# Substitutions in a minibinder against a DUF4258 protein

The target is a DUF4258 domain-containing protein from Cystobacterineae.

Target sequence: MDVFFDVGPFRLTRHAKQRAVERGISLEVVRIVIRHGMPLRDERGDRYSVQGVRRPCCIPPGLWNKALGVVVPVDRYGDIPTLIRESGPKAGAGRG

Starting binder: SLAFEAARMNPYDVYESILEEVKENISEEVYEEVKKRMRKPAREFMPKLKEVEFEEEDEEIKEKLFSKLVSELKSKIERKAKEVEAEHQ

Predicted complex (target, then binder):
Amino acid sequence: MDVFFDVGPFRLTRHAKQRAVERGISLEVVRIVIRHGMPLRDERGDRYSVQGVRRPCCIPPGLWNKALGVVVPVDRYGDIPTLIRESGPKAGAGRG
Amino acid sequence: SLAFEAARMNPYDVYESILEEVKENISEEVYEEVKKRMRKPAREFMPKLKEVEFEEEDEEIKEKLFSKLVSELKSKIERKAKEVEAEHQ
Repeated sequence: MDVFFDVGPFRLTRHAKQRAVERGISLEVVRIVIRHGMPLRDERGDRYSVQGVRRPCCIPPGLWNKALGVVVPVDRYGDIPTLIRESGPKAGAGRG
Repeated sequence: SLAFEAARMNPYDVYESILEEVKENISEEVYEEVKKRMRKPAREFMPKLKEVEFEEEDEEIKEKLFSKLVSELKSKIERKAKEVEAEHQ
């Protein structure tokens, strides 16, 4: 299923792949968050999120809503060590 | 004539386009190693490109800043490729 281990310039780690399955986060969503999201910087790395980002017209609203609840951390080495999902059925409601 | 019309591409597409250009001039083995070594520099560089995309309102200034940053990124990737090639000789 996974043809690529990379998400743009960054590497999706084995642990993050595990979290994706456990938390129901598709690789497509991870790519959307990296591609269109704004990173919040700190000393340990960046947290990519589409929170507060206007939906691109090329992305269907249903798919975009799935991305709203996902945070993709990128560490200082350019690896994605995990994937974070907003909890519960209300995560897609857009208050993250 | 720059590597691309910067204001029309997001940073993700910029990175991939540069890698495709560089790939044409090096072996697959060198290319794969360049990608590995670029993960850390890319983590530092991608936010700079995103800042221009999201924060700069003046289209002429945005285009110039984006083009400059793209040229810098391309130079970094090309330099990495030369370093890796030298190690394979």

All structures and binding effects described here are computer predictions, not measurements.

## 1. N10Y/Y12V/R43Q/K48D

In the starting binder, the first parent, Asn10 rests on target Arg35, while Tyr12 lies against target Gly8, Ile34 and Arg35 and hydrogen-bonds to the Gly8 backbone. Binder Arg43 forms a salt bridge with target Asp46 and lies along Val74, Asp75, Arg76 and Gly78. Binder Lys48 has no lasting contact.

The combination is a large loss for predicted binding, and the model cannot place the variant reliably. Removing the tyrosine ring and the arginine's charge may both matter, but their effects cannot be separated.

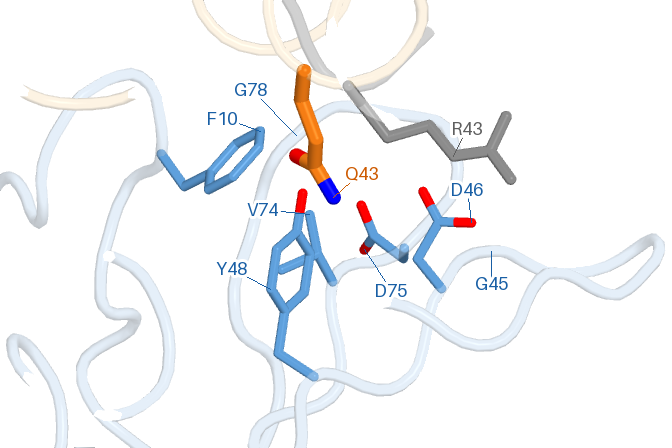
R43Q is overlaid on the parent's pose near target Phe10, Asp46 and Val74, with the old side chain gray, the new one orange and target residues blue. Only one of the repeated predictions is pictured each time, with dashes for its possible hydrogen bonds; only those that persist from model to model count as bonds in the text.

## 2. K50E

Binder Lys50 hydrogen-bonds to the backbone of target Ile34, Arg35 and Gly37, and leans on Pro39 and Tyr48.

With glutamate here, predicted binding falls steeply and no dependable pose emerges. Backbone carbonyls at the end of a target helix are natural partners for an ammonium group. A carboxylate cannot donate hydrogen bonds to them and is probably repelled.

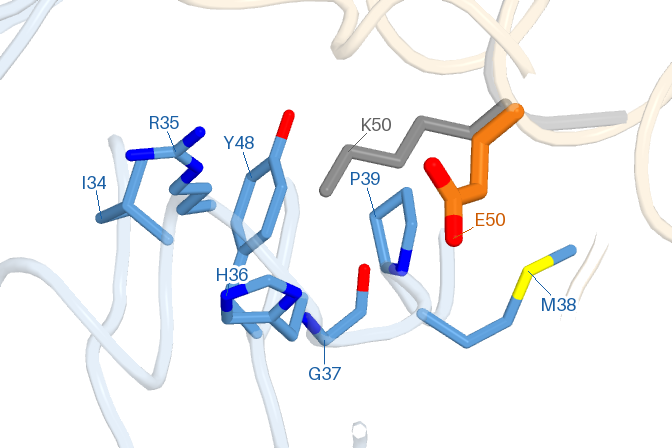
K50E is overlaid on the parent's pose beside target Ile34, Arg35 and Gly37.

## 3. F54Y

Binder Phe54, on the third helix, covers target Gly37 and Met38.

Set against the parent, F54Y is predicted to be far inferior in binding, and its placement is uncertain. Only a hydroxyl has been added, which suggests that this nonpolar contact has no room or no partner for a polar tip.

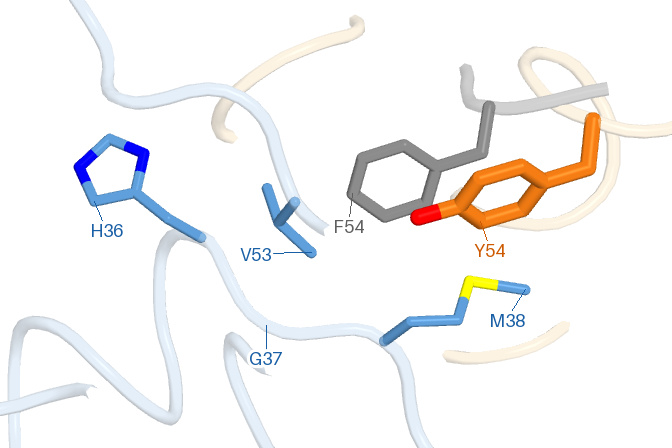
F54Y is overlaid on the parent's pose near target Gly37, Met38 and Val53.

## 4. D13S/K35Y

Binder Asp13 forms a salt bridge with target Arg35, and binder Lys35 only grazes target Asp6.

The variant is predicted to be a much weaker binder than the parent, with no settled pose. Each substitution removes a charge that complements a nearby target residue, so either could be responsible.

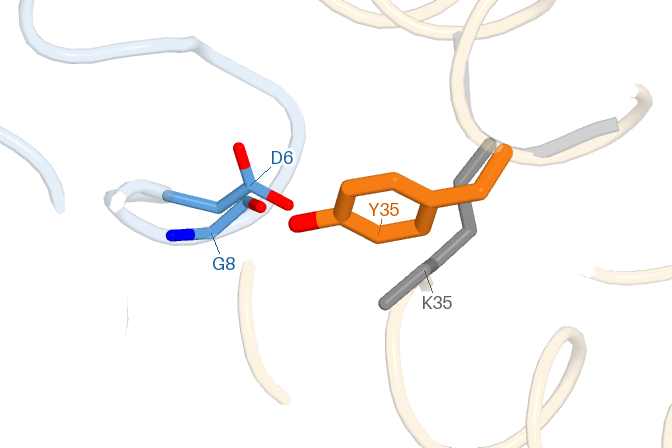
K35Y is overlaid on the parent's pose near target Asp6 and Gly8.

## 5. D13E

Binder Asp13, the partner of target Arg35, is lengthened by a methylene group.

D13E is predicted to be binding-neutral, and the parent is kept. Glutamate preserves the salt bridge and also lies against the arginine, whose flexible side chain can probably meet a carboxylate at either distance.

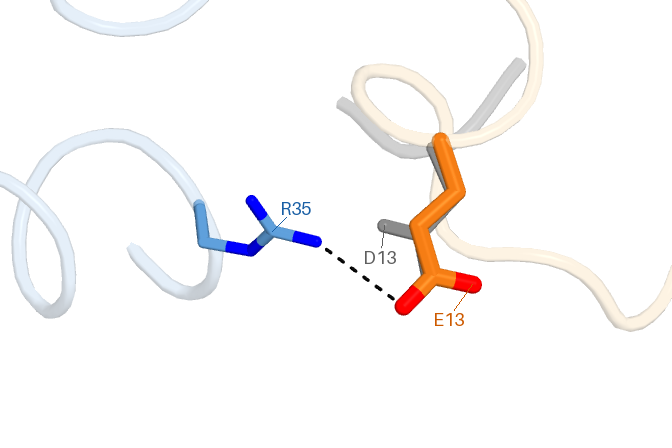
D13E is shown with target Arg35.

## 6. P47V

Binder Pro47, within the third helix, sits against target Pro39.

With valine, predicted binding rises sharply, and this variant becomes the parent. Val47 keeps the same partner, while the gains appear elsewhere: binder Asn10 and Arg43 hydrogen-bond to the backbone of target Arg35 and Asp75, respectively, and binder Tyr12 reaches target Val7. Restoring the backbone NH that proline lacks may let the helix seat better.

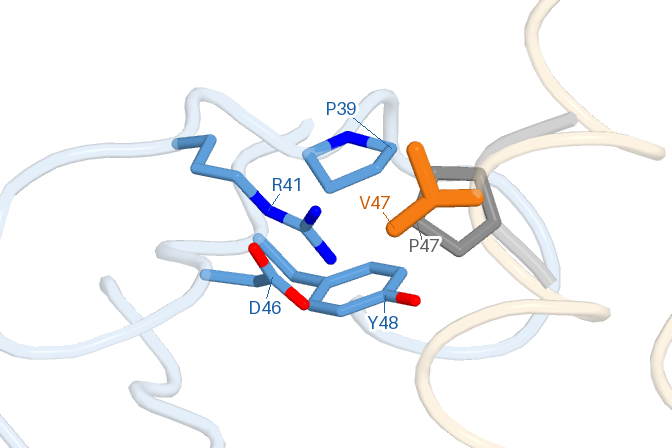
P47V is shown with target Pro39, Arg41, Asp46 and Tyr48.

## 7. D13S/K35P/K40L/R43K

Binder Asp13, Lys35 and Arg43 form salt bridges with target Arg35, Asp6 and Asp46, respectively. Binder Lys40 rests on target Tyr77, with a hydrogen bond between their backbones.

Modelled binding is far inferior to the parent's. Ser13 loses contact, Pro35 merely brushes target Phe5, and Leu40 stays on Tyr77 without the hydrogen bond. Lys43 keeps the bridge to Asp46 but leaves Asp75 and Arg76. The lost polar contacts probably outweigh the scattered new ones, though no single substitution can be blamed.

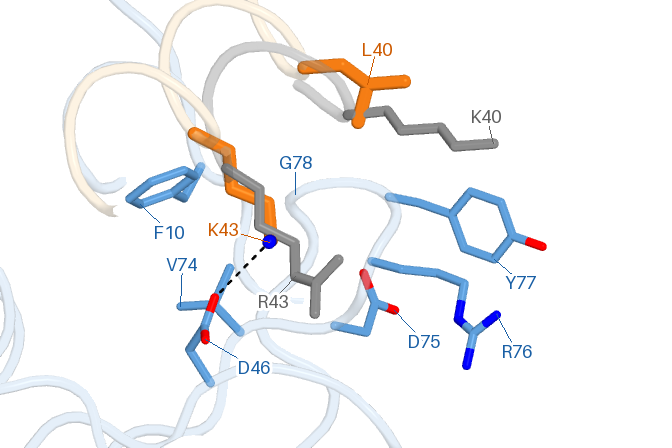
R43K and K40L are shown with target Phe10, Asp46, Val74 and Tyr77.

## 8. K40P

Binder Lys40, with its packing and backbone hydrogen bond to target Tyr77, is now replaced alone.

K40P is predicted to be a stronger binder and becomes the parent. Pro40 still packs against Tyr77 but gives up the hydrogen bond, so the contacts do not explain the gain. Its rigid ring may suit the tyrosine or the local backbone shape. Proline's effect evidently differs between positions 40 and 47 of the same helix.

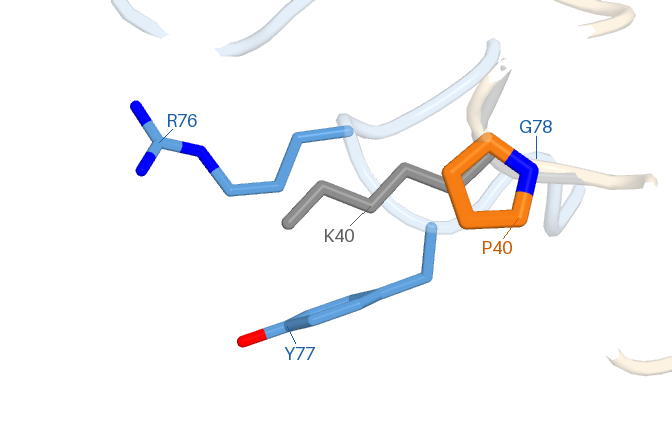
K40P is shown with target Arg76, Tyr77 and Gly78.

## 9. D13G/K35N/R43E/F54H

Binder Asp13, Lys35 and Arg43 pair with target Arg35, Asp6 and Asp46, and binder Phe54 rests on target Met38.

This set is a heavy loss for predicted binding and yields no trustworthy pose. It removes the charges behind those salt bridges, puts an acid where target Asp46 had a positive partner, and makes position 54 more polar. Any of these could contribute.

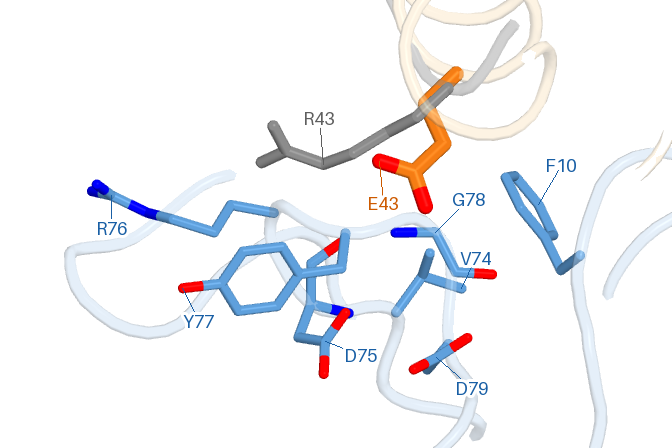
R43E is overlaid on the parent's pose near target Phe10, Val74, Asp75 and Asp79.

## 10. Y12D/D13E/Y15R/P40V

Binder Tyr12 contacts target Val7, Gly8, Ile34 and Arg35, and binder Tyr15 covers target Gly8 and Pro9. Binder Asp13 pairs with target Arg35, and binder Pro40 meets target Tyr77.

Predicted binding drops sharply, and the pose is unresolved. D13E was neutral alone, so suspicion falls on the others, especially the exchange of aromatic rings for charged groups over a largely nonpolar loop.

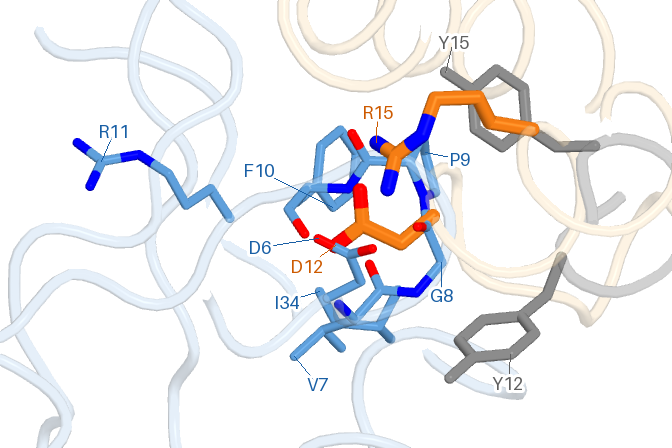
Y12D and Y15R are overlaid on the parent's pose near target Val7, Gly8, Pro9 and Ile34.

## 11. Y12F/R39T/A42V/V47L

Binder Tyr12 hydrogen-bonds to the target's Gly8 backbone, and binder Arg39 lies against target Arg11 and Gly78 despite the like charge nearby. Binder Ala42 touches target Pro9, and binder Val47 touches target Pro39 and Asp46.

The variant's computed binding is far inferior, with no reliable placement. Phenylalanine lacks the hydrogen-bonding hydroxyl, and valine may crowd Pro9, but neither explanation is tested alone.

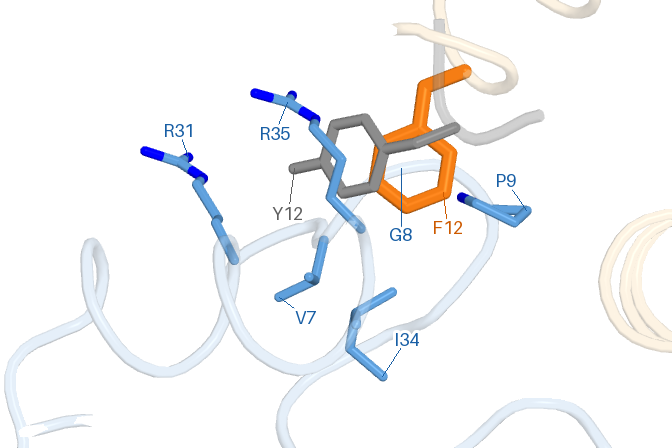
Y12F is shown with target Val7, Gly8, Ile34 and Arg35.

## 12. K35R

Binder Lys35 forms a salt bridge with target Asp6.

K35R is predicted to be an equivalent binder, so the parent stays. The arginine keeps the bridge and adds a hydrogen bond to the target's Gly8 backbone, while binder Arg39 also pairs with Asp6. These additions bring no clear benefit, suggesting that either positive side chain suffices.

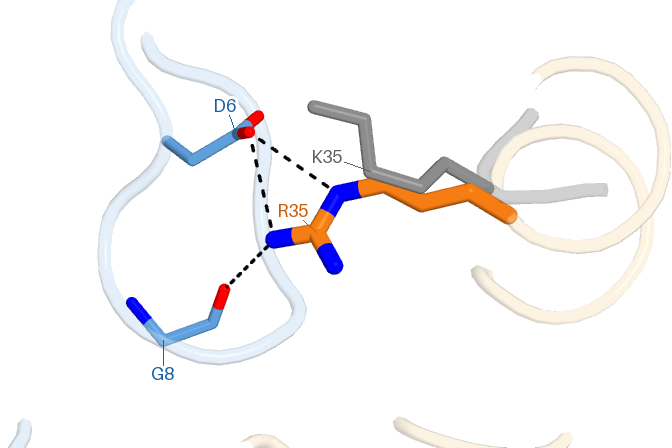
K35R is shown with target Asp6 and Gly8.

## 13. E16A/K50Y

Binder Glu16 just reaches target Gly8, whereas binder Lys50 hydrogen-bonds to the backbone of target Ile34, Arg35 and Gly37.

The pair is a large loss for predicted binding and leaves the pose in doubt. Given K50E, position 50 is the likelier cause, since a bulky, neutral tyrosine cannot reproduce the ammonium group's interactions. E16A may also contribute.

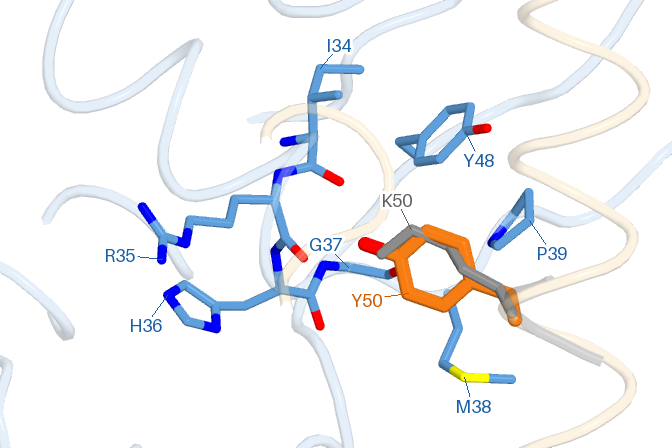
K50Y is overlaid on the parent's pose beside target Ile34, Arg35, Gly37 and Pro39.

## 14. R43I

Binder Arg43 bridges to target Asp46, hydrogen-bonds to the Asp75 backbone, and lies against Phe10, Val74, Asp75 and Arg76.

With isoleucine, predicted binding falls markedly. Ile43 touches only target Phe10 and Gly78. Binder Arg39 gains a hydrogen bond to the target's Pro9 backbone, but binder Pro40 and Ala42 lose their contacts with target Tyr77 and Pro9. Arginine's reach and polar tip appear to hold this whole stretch in place.

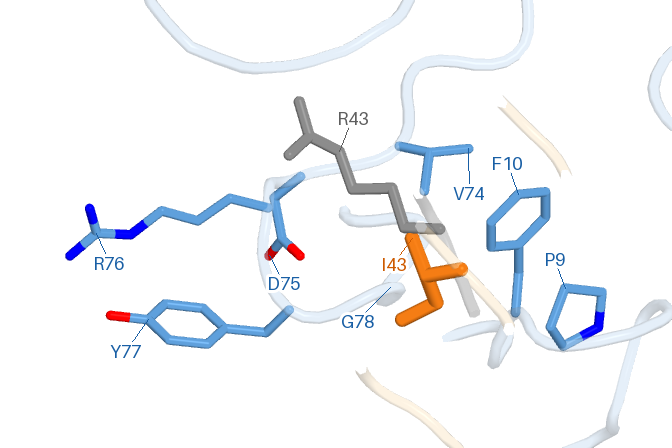
R43I is shown with target Phe10, Val74, Asp75 and Gly78.

## 15. N25R/F54V

Binder Asn25 has no lasting target contact, and binder Phe54 rests on target Met38.

Predicted binding is superior to the parent's, and both substitutions are carried forward. Arg25 also makes no steady contact, Val54 stays on Met38, and binder Lys50 now touches Met38 too. Position 54 apparently accepts a smaller nonpolar group, although the gain cannot be assigned to either substitution.

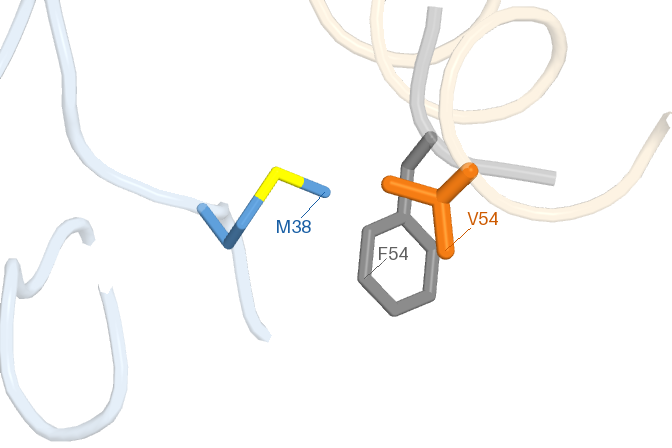
F54V is shown with target Met38.

## 16. E16D/K35Y/R39K/E44A

Binder Glu16 lies against target Gly8. Binder Lys35 and Arg39 both pair with target Asp6, and Arg39 also touches target Arg11 and Gly78. Binder Glu44 forms a salt bridge with target Arg41.

The variant is predicted to be a much weaker binder and has no dependable pose. Losing the charges at positions 35 and 44 is a plausible cause. K35Y also appeared in variant 4, but is never tested alone.

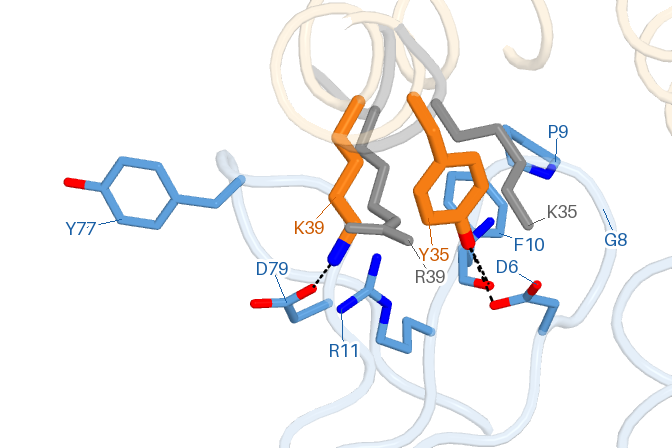
R39K and K35Y are overlaid on the parent's pose near target Asp6, Gly8 and Arg11.

## 17. Y12W

Binder Tyr12 lies among target Val7, Gly8, Ile34 and Arg35, hydrogen-bonding to the Gly8 backbone.

Y12W is a loss for predicted binding. Tryptophan keeps the packing and extends it to target Arg31, but the hydrogen bond disappears, as does that from binder Lys50 to target Ile34. A well-placed hydroxyl seems to be worth more here than a larger ring.

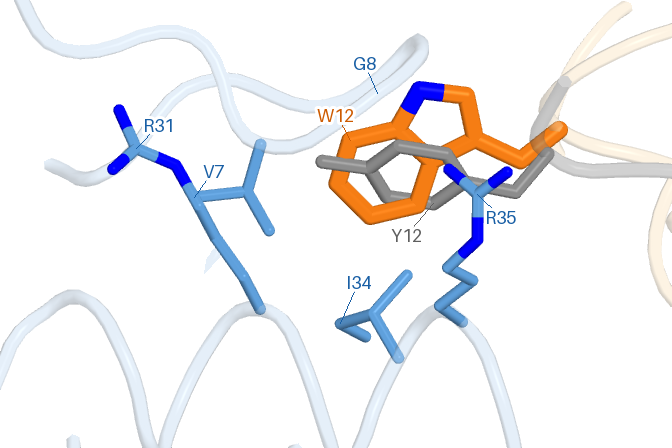
Y12W is shown with target Val7, Gly8, Arg31, Ile34 and Arg35.

## 18. Y15W/V47F/E53Q/V54F

Binder Tyr15, Val47 and Val54 rest on target Pro9, Pro39 and Met38, respectively. Binder Glu53 has no steady contact.

Predicted binding rises, and the variant becomes the parent. Trp15 covers target Gly8 and Pro9 and hydrogen-bonds to the Gly8 backbone. Phe47 spans target Pro39 and Arg41, the restored Phe54 meets target Gly37, Met38 and Val53, and Gln53 remains uninvolved. Binder Arg39 and Met46 gain packing on target Phe10 and Tyr48, while binder Lys50 leaves Met38 and Tyr48. Broader aromatic coverage may explain the gain, but no substitution is isolated.

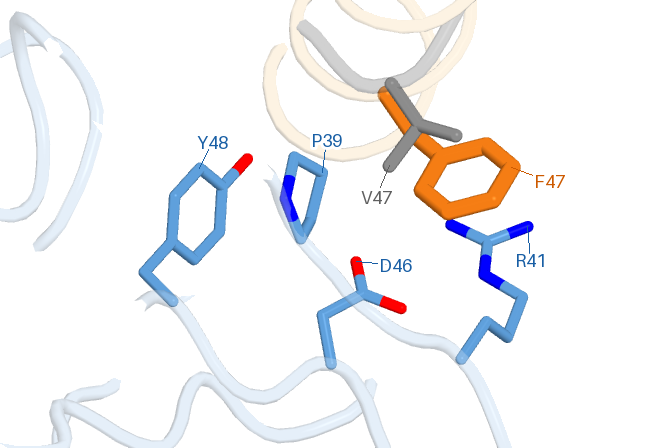
V47F is shown with target Pro39, Arg41, Asp46 and Tyr48.

## 19. D13E

Binder Asp13, still paired with target Arg35, is lengthened again in this new background.

Predicted binding is indistinguishable from that of the parent, which is retained. The salt bridge persists, and target Tyr48 exchanges its contact with binder Met46 for one with binder Lys50. Again, either acid seems to serve.

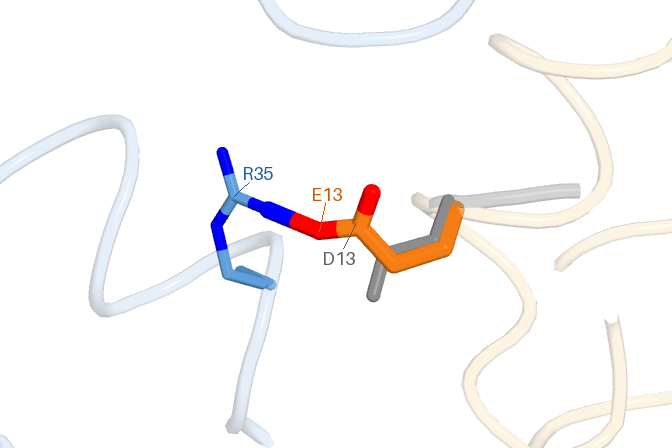
D13E is shown beside target Arg35.

## What the target wants from a binder

The best design is variant 18, which carries Y15W, N25R, K40P, P47F and E53Q relative to the start. It has a confidently modelled interface and far better predicted binding.

Final binder: SLAFEAARMNPYDVWESILEEVKERISEEVYEEVKKRMRPPAREFMFKLKEVQFEEEDEEIKEKLFSKLVSELKSKIERKAKEVEAEHQ

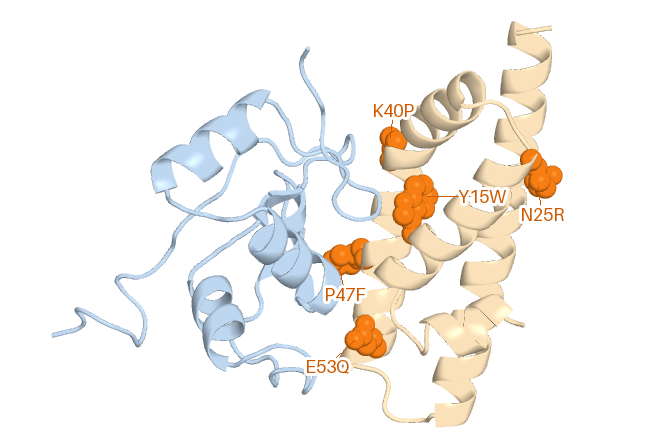
The final complex shows the target in pale blue and the binder in pale orange, with side chains that differ from the start as orange spheres.

The predictions most clearly favor three binder residues that combine packing with directed polar contacts. These are Tyr12 at target Gly8, Arg43 reaching target Asp46 and the Asp75 backbone, and Lys50 at the backbone of target Ile34, Arg35 and Gly37. Around them, either acid serves at binder position 13, opposite target Arg35, and either lysine or arginine at position 35, opposite target Asp6.

The remaining contacts favor mostly nonpolar side chains: proline at binder position 40 against target Tyr77, valine or phenylalanine at 47 over target Pro39, and valine or phenylalanine at 54 on target Met38. An aromatic ring at 15 suits target Pro9, though tryptophan there and phenylalanine at 47 are supported only as part of a combination.

The predictions argue against proline at binder position 47, tryptophan at 12, isoleucine at 43, glutamate at 50 and tyrosine at 54. Combinations that strip away salt bridges also fare poorly, and extra contacts alone are no assurance of better predicted binding.